Interviewer: The target is the bacterial protein archease, with this sequence: MTAGFEILDHTADIGVRAWGRTPEEMFEHAVRALFHLMYDPATIAPRLAREVEVHAEGYEYLLVDLFNEILYLFDAEKLAFGDVTILELSPERARIRLVGEPFDPSRHEGRIYVKAATLHQLKVEKRDGLWMGEVYLDI

The starting minibinder is: MKLKKLDPPLKVEGIESVFAFFDEDDVPVAIIVRFKGGVYPEVLKKLNKLYEEHPEEFKKAFKKFRQ

Predicted complex (target, then binder):
């Protein structure tokens, strides 16, 4: 079969890149950037808290799994978050605390609907003493 | 953490927009990039070139974290 065409992998429309002095700091910055993408976190009142725990093999998969859990909580449970705390982070486990409230379209402005965080070009690395994480999102 | 769209806008083919997030010391700690037509190798090269060509927005973060 001659290759008379090229299949372009169009799996992501938005990329998030975040930095931190520690993996915890980088994860926090990445999650806060995700909040800003979805809504205005400053408008989300601290009325409830949810703990999320994910297990995976390596920081890359942990970051994607956390992102997809946050997206699930918004899409399925209608919860929006204005604050995050990294409670525990190792290469095999992440546990975070999310603080916010039910999303109310009369009080909150939705920005971009994010369908999923993808494995496309997923990367976490330490370079020049700085942790960097990079996640691509499908909208 | 503050949301700030880069000014002047970075003109890189394949990139629609870039937003940067800064800590209280105005050090960039995250970016969000919206791509024209998806993410693939040529666009990723442009993203990395964007980082290299605007070093004051990004090198402050690296120097601060290396201290």
């Amino acid at each position: 079969m001659t290759a008379g065409f090229e299949i372009l992998d169009h799996t992501a429309d938005i990329g998030v890149r975040a930095w931190g002095r520690t993996p915890e700091e980088m994860f926090e910055h990445a999650v806060r950037a995700l909040f800003h993408l979805m809504y205005d976190p400053a408008t989300i009142a601290p009325r409830l808290a949810r703990e999320v725990e994910v297990h995976a093999e390596g920081y890359e998969y942990l970051l994607v799994d956390l992102f997809n859990e946050i997206l699930y909580l918004f899409d399925a449970e209608k919860l929006a978050f204005g604050d995050v705390t990294i409670l525990e982070l190792s290469p095999e486990r992440a546990r975070i605390r999310l603080v916010g409230e039910p999303f109310d379209p009369s009080r909150h402005e939705g920005r971009i609907y994010v369908k999923a965080a993808t494995l496309h070009q997923l990367k976490v690395e330490k370079r020049d003493g700085l942790w960097m994480g990079e996640v691509y999102l499908d909208i | 953490m503050k949301l700030k769209k880069l000014d002047p806008p970075l003109k890189v083919e394949g990139i629609e927009s870039v937003f940067a997030f800064f800590d209280e010391d105005d050090v960039p700690v995250a970016i969000i990039v919206r791509f024209k037509g998806g993410v693939y190798p040529e666009v990723l090269k442009k993203l990395n070139k964007l980082y290299e060509e605007h070093p004051e927005e990004f090198k402050k973060a690296f120097k601060k974290f290396r201290q």

All structures and binding outcomes here are computed predictions, with no experiment behind them.

What happens when the binder receives p.Phe21Leu and p.Ile31Ala?

Designer: The pair is predicted to strengthen binding greatly, and this variant becomes the parent sequence. On the binder's second strand, Leu21 keeps phenylalanine's contacts with target Ala33 and His36 and adds Arg32. On the third strand, Ala31 keeps the backbone hydrogen bond to target Arg17 but gives up packing against Arg17 and Trp19. Leucine may fit the target helix better, though neither mutation is seen alone.

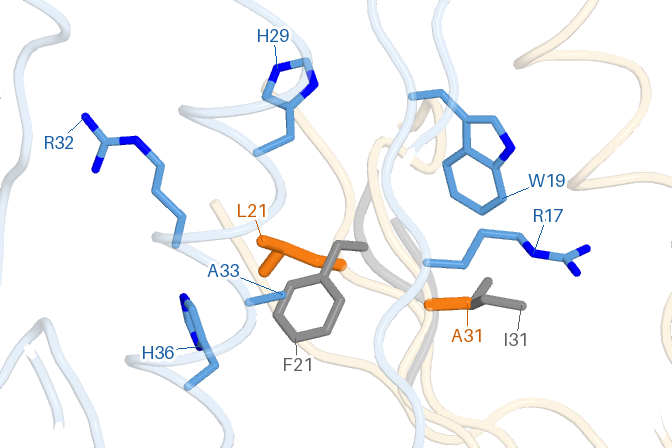
Mutations p.Phe21Leu and p.Ile31Ala, with old side chains in gray, new ones in orange, and target residues including Arg17, Trp19, Arg32 and His36 in blue. Dashes in these pictures mark polar contacts in a single prediction; the text follows the consensus of the predictions, so the two can differ.

Interviewer: What about p.Phe35Trp, on the third strand?

Designer: It scores far below the parent sequence and is dropped. Binder Phe35 makes a backbone hydrogen bond with target Asp13 and nestles against Asp13, Ile14 and Tyr136. With tryptophan, the binder cannot be placed reliably, which suggests that the larger ring does not fit.

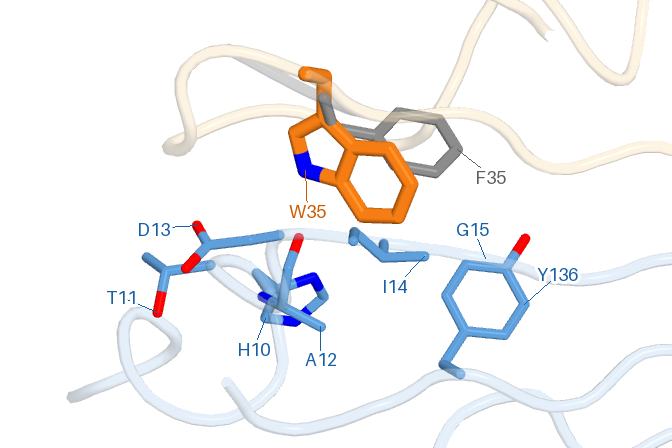
Mutation p.Phe35Trp with target Asp13, Ile14 and Tyr136.

Interviewer: How do p.Ala31Ile, p.Tyr51Leu and p.Phe65Tyr fare together?

Designer: They are predicted to improve binding, and all are carried forward. The restored Ile31 again lies against target Arg17 and Trp19, and its branched side chain suits a strand. Leu51, in the first helix, only grazes target Arg17, where tyrosine rested. Tyr65, in the second helix, trades target Leu130 for Trp19 while keeping Gly20, Arg21, Glu25 and His29. Fuller coverage of Trp19 could explain the gain, but no single mutation can take the credit.

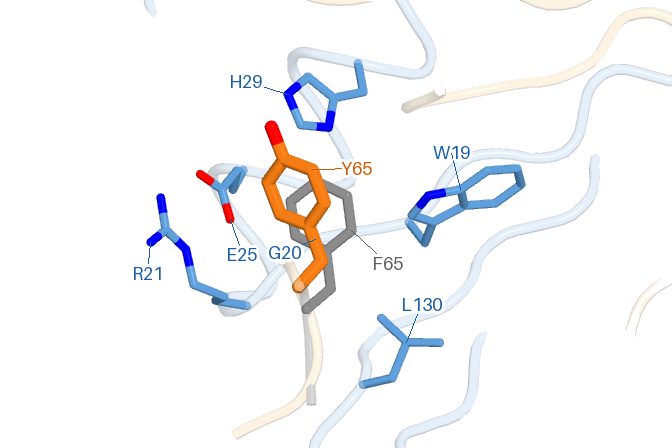
Mutation p.Phe65Tyr with target Trp19, Arg21, Glu25, His29 and Leu130.

Interviewer: And p.Leu51Glu with p.Gln67Glu?

Designer: That combination is expected to hurt badly, so the parent sequence stays. The binder's terminal Gln67 lies against target Arg21 and forms a backbone hydrogen bond with Gly129, whereas neither glutamate holds a lasting contact. Binder Tyr65 also loses target Glu25 and His29. The added negative charge may be unwelcome, at either position or both.

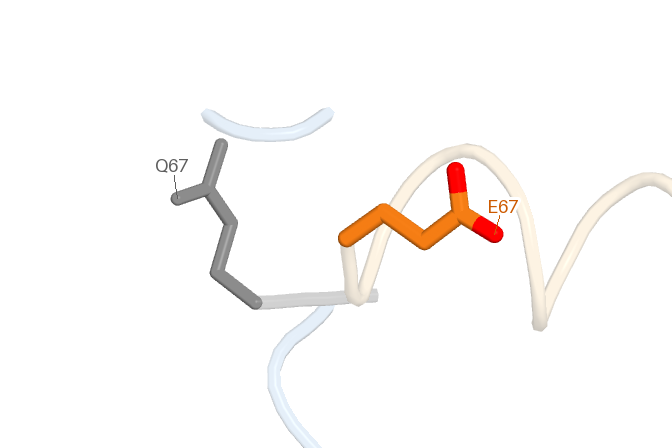
Mutation p.Gln67Glu, with the old binder laid onto the new pose and no target residue close enough to draw.

Interviewer: What does p.Ala30Met do?

Designer: It is predicted to weaken binding sharply and is not kept. Binder Ala30 sits against target Ala18, amid the paired strands. Methionine also reaches target Ala33, but binder Leu21 loses both that residue and Arg32. The longer side chain probably crowds its neighbour off the target helix.

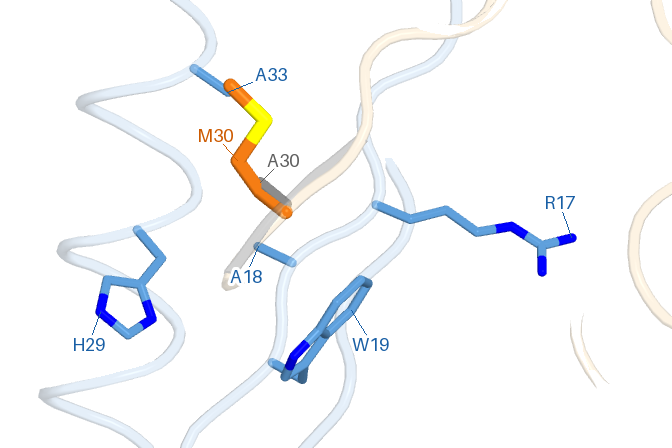
Mutation p.Ala30Met with target Ala18, His29 and Ala33.

Interviewer: Suppose the variant carries p.Leu21Glu, p.Val39Leu and p.Asn48Ala?

Designer: It scores far below the parent sequence and is set aside. Beforehand, binder Leu21 meets the target helix, Val39 fits against target Ala12, His120 and Tyr136, and binder Asn48 hydrogen-bonds to target Arg17. Afterwards there is no trustworthy bound arrangement to inspect. Burying a charge at position 21 could be costly, but any of these mutations may contribute.

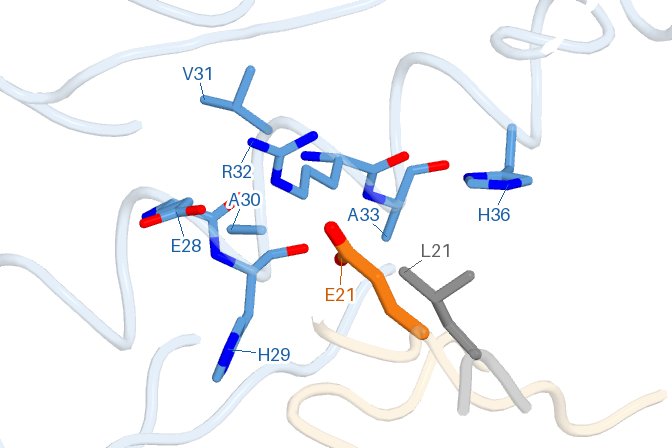
Mutation p.Leu21Glu laid onto the earlier design's pose, with target Arg32, Ala33 and His36.

Interviewer: What about p.Gly38Leu, p.Val39Leu and p.Phe62Val?

Designer: Together they are predicted to impair binding, and none is retained. In the binder's loop, Leu39 meets target His10 but loses valine's packing and its backbone hydrogen bond to target His120. Leu38 merely brushes target His10, much as glycine brushed Ala12. In the second helix, the smaller Val62 loses phenylalanine's contact with target Leu130. A shifted loop and reduced helix packing are both plausible causes.

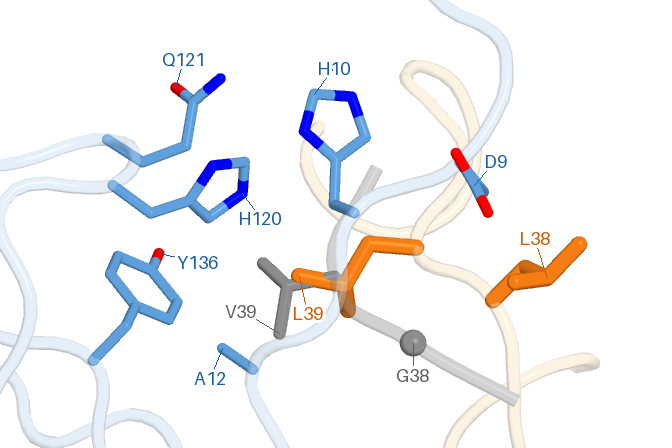
Mutations p.Gly38Leu and p.Val39Leu with target His10, Ala12, His120 and Tyr136.

Interviewer: How does p.Leu47Tyr, in the first helix, compare?

Designer: It scores below the parent sequence, so leucine stays. Leu47 rests against target Arg17, while tyrosine only skims Arg17 and Glu134. Binder Phe35 also loses target Ile14, so the bigger side chain may disturb the fit beyond its own site.

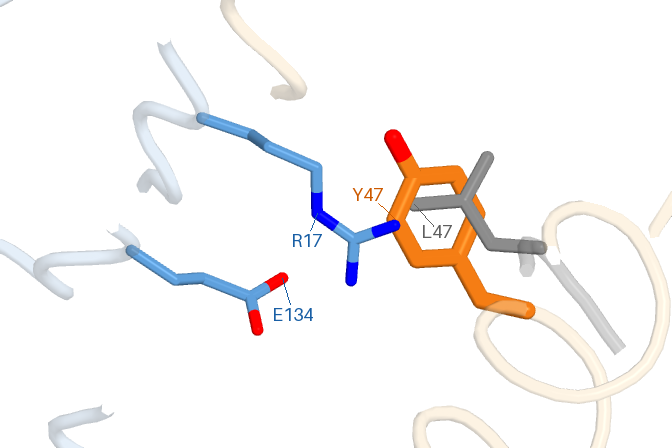
Mutation p.Leu47Tyr with target Arg17 and Glu134.

Interviewer: And p.Pro28Ile, in the loop before the third strand?

Designer: Predicted binding is about the same, and proline stays. The backbone hydrogen bond from Pro28 to target Trp19 gives way to a glancing contact. Elsewhere in the binder, Ala61 loses that tryptophan while Phe62 gains it, among other shifts that may roughly cancel.

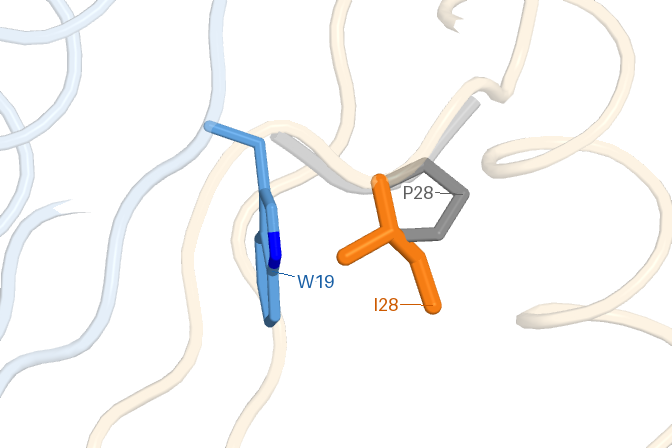
Mutation p.Pro28Ile with target Trp19.

Interviewer: What comes of p.Phe35Asp, p.Val39Leu and p.Pro41Glu?

Designer: They are expected to hurt severely and are discarded. Binder Phe35 and Val39 both lean on target Tyr136, while binder Pro41 hardly reaches target Gln121. The variant has no dependable placement on the target. Replacing a packed aromatic ring with a small, charged aspartate is a likely cause, though it is not isolated. Leu39 has likewise appeared only alongside other mutations.

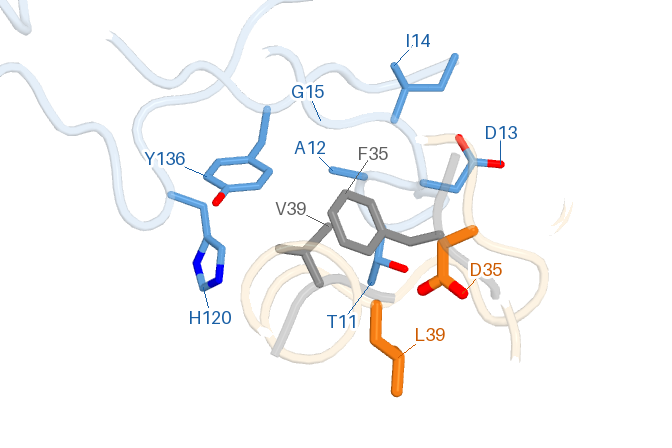
Mutations p.Phe35Asp and p.Val39Leu with target Asp13, Ile14, His120 and Tyr136.

Interviewer: How about p.Pro28Gln with p.Gln67His?

Designer: These are predicted to weaken binding, and the parent sequence stands. Gln28 lacks proline's backbone hydrogen bond to target Trp19, and the binder's His67 lets go of target Arg21 and Gly129. Binder Ala61 and Tyr65 also part from target Trp19. Since isoleucine at 28 loses the same hydrogen bond without evident cost, I suspect the terminal mutation, without being able to separate the two.

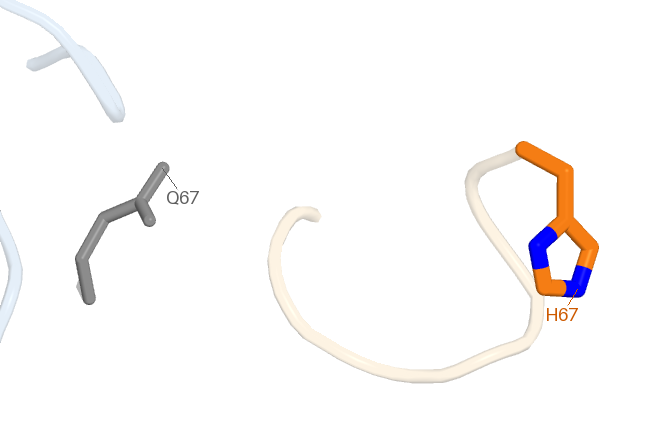
Mutation p.Gln67His, with the old binder laid onto the new pose and no target residue near enough to show.

Interviewer: What does p.Leu3Ile do on the first strand?

Designer: It scores about level with the parent sequence and is not adopted. Both side chains contact target His36, so this site seems indifferent to where the branch falls.

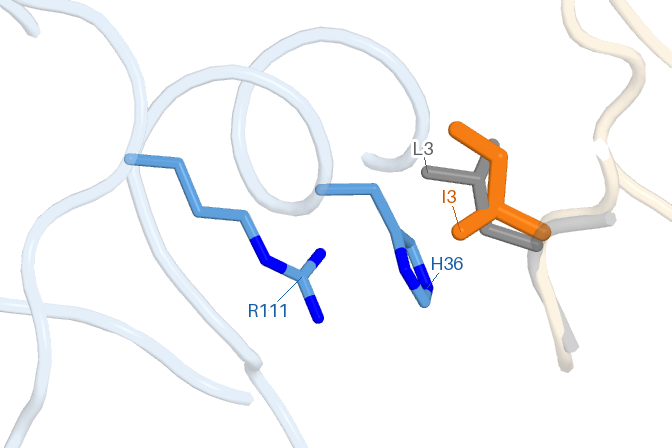
Mutation p.Leu3Ile with target His36 and Arg111.

Interviewer: And p.Glu52Leu, in the first helix?

Designer: It is expected neither to help nor to hurt, and glutamate remains. Binder Glu52 forms a salt bridge with target Arg127, while leucine finds no regular partner. That bridge may contribute little, as often happens when water competes for the charges.

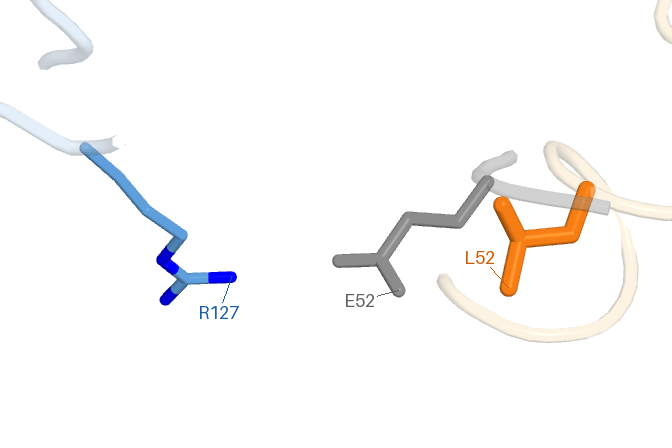
Mutation p.Glu52Leu with target Arg127.

Interviewer: What about its neighbour, with p.Leu51Phe?

Designer: Predicted binding is essentially unchanged, so Leu51 stays. Phenylalanine settles against target Trp19 and Met132, whereas leucine only grazes Arg17. Extra contact does not necessarily make a better interface.

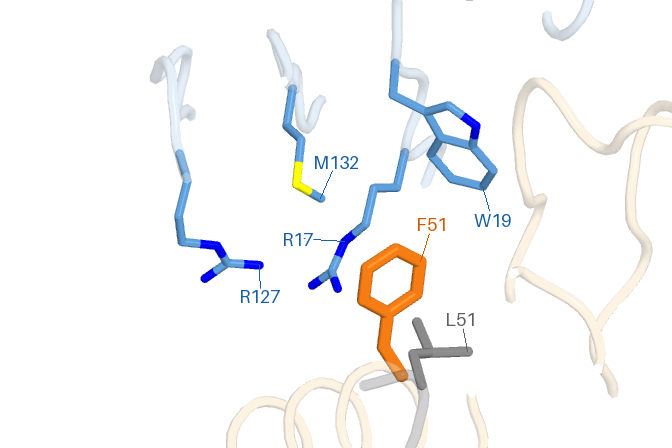
Mutation p.Leu51Phe with target Arg17, Trp19 and Met132.

Interviewer: How does p.Pro8Ile fare?

Designer: It is predicted to improve binding and joins the parent sequence. Neither proline nor isoleucine at this binder loop position stays in touch with the target, so the contacts do not explain the gain.

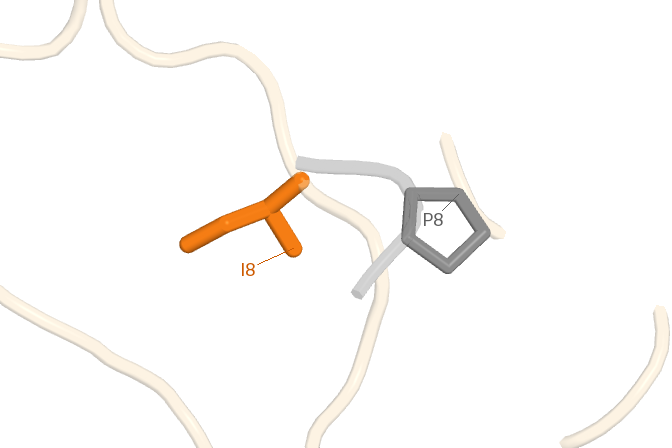
Mutation p.Pro8Ile, with the old binder laid onto the new pose and no target residue within drawing range.

Interviewer: What happens with p.Ile32Ser, on the third strand?

Designer: It is predicted to impair binding greatly and is rejected. Binder Ile32 fits against Ala33 and Leu37 of the target helix. Serine makes only faint contact with target Ile14, Gly15, Val16 and Leu37, and binder Leu3 loses target His36. A small polar group probably leaves this hydrophobic space underfilled.

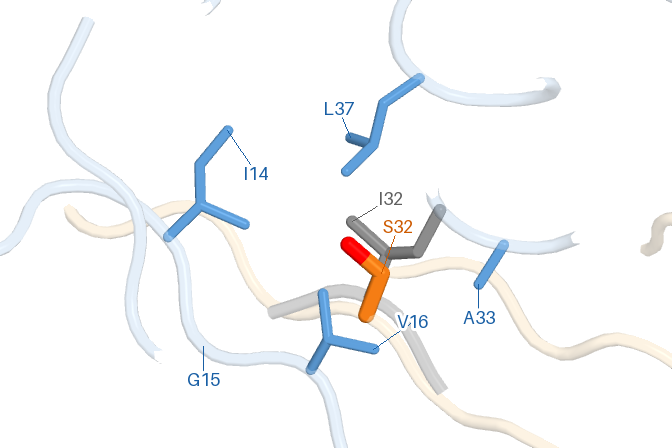
Mutation p.Ile32Ser with target Ile14, Val16, Ala33 and Leu37.

Interviewer: And p.Val33Gln, one position along?

Designer: That variant scores below the parent sequence, which keeps valine. The backbone hydrogen bond to target Gly15 survives, and glutamine adds packing there, but binder Phe35 no longer nestles against target Asp13 and Ile14. Valine favors strand geometry and may help hold that phenylalanine in place.

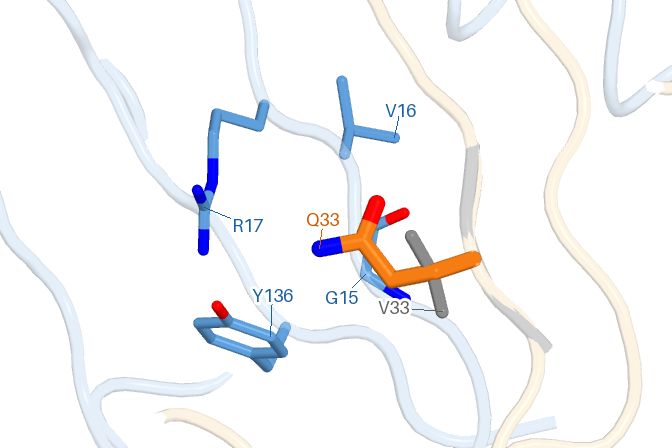
Mutation p.Val33Gln with target Gly15, Val16, Arg17 and Tyr136.

Interviewer: What about p.Leu21Phe with p.Arg66Phe?

Designer: The pair is expected to hurt a great deal and is left out. Phe21 keeps target Ala33 and His36 but loses Arg32. In the binder's tail, Phe66 abandons arginine's contacts with target Asp128 and Gly129, and binder Phe58 and Ala61 both come away from target Trp19. This fits a preference for leucine at 21, although removing a positive charge beside an aspartate could matter too.

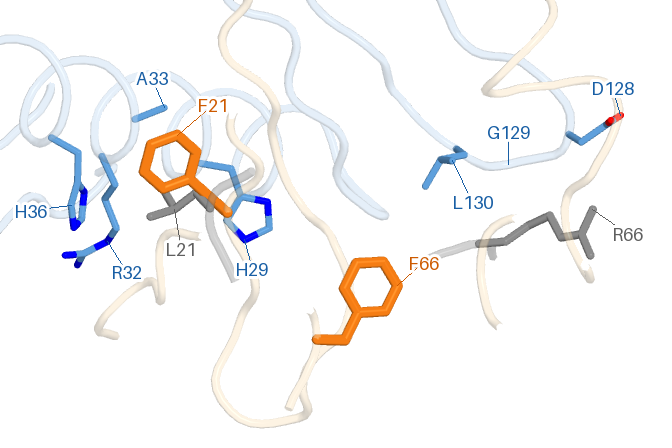
Mutations p.Leu21Phe and p.Arg66Phe with target Arg32, Ala33, His36, Asp128 and Gly129.

Interviewer: How does p.Leu21Trp compare?

Designer: It scores far below the parent sequence, so leucine is retained. Tryptophan keeps target His36 but loses Arg32 and Ala33. Binder Leu3 also separates from target His36, and binder Pro28 and Ala61 lose contacts with target Trp19. The bulky ring seems to seat poorly against the helix, which would also fit the results with phenylalanine.

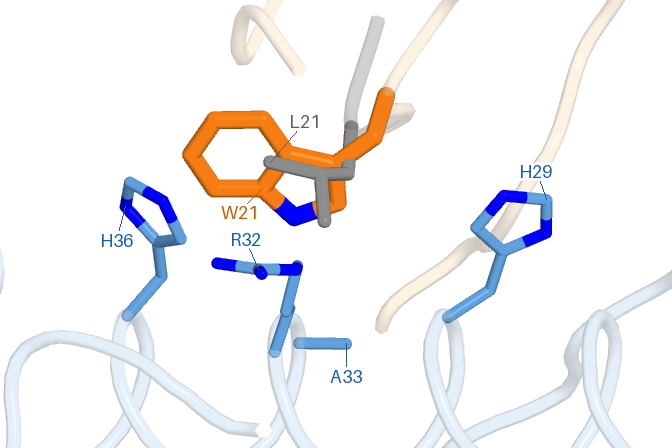
Mutation p.Leu21Trp with target His29, Arg32, Ala33 and His36.

Interviewer: Which variant comes out best overall?

Designer: The one carrying p.Pro8Ile, p.Phe21Leu, p.Tyr51Leu and p.Phe65Tyr, with Ile31 as it is at the start. It scores far above the starting binder, and its interface is predicted with confidence.

Its sequence is: MKLKKLDIPLKVEGIESVFALFDEDDVPVAIIVRFKGGVYPEVLKKLNKLLEEHPEEFKKAFKKYRQ

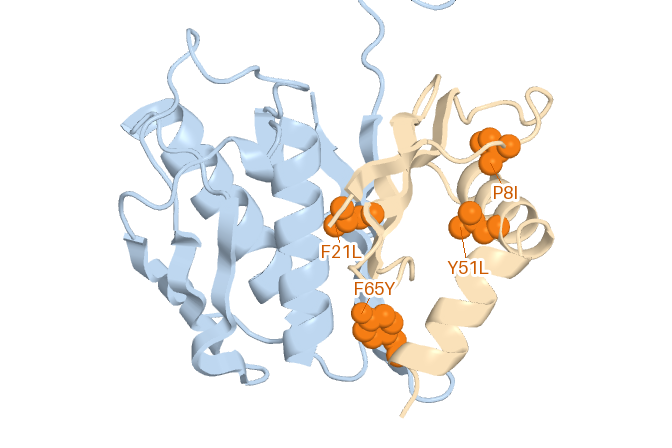
The whole final complex, with the target in pale blue, the binder in pale orange and side chains that differ from the start as orange spheres.

Interviewer: So what does this target want from a binder?

Designer: The predictions favor a binder strand, residues 29 to 35, whose backbone pairs with target Trp19, Arg17, Gly15 and Asp13. Along it they prefer a small Ala30, a hydrophobic Ile32, a branched Val33 and the ring of Phe35, with Leu21 on the second strand meeting the target helix. Leucine also does better than tyrosine at binder position 47.

On weaker evidence, from combined mutations, they favor binder Ile31 and Tyr65 around target Trp19, binder Val39 against target His120 and Tyr136, and a tail of Arg66 and Gln67 along the target's loops. Ile8 is favored for reasons the contacts leave open, while binder positions 3, 28, 51 and 52 each tolerate a hydrophobic replacement.

The predictions disfavor extra bulk at binder positions 21, 30 and 35, and polar replacements at 32 and 33. Every variant that adds acidic residues also scores far below its parent sequence, though each carries several mutations.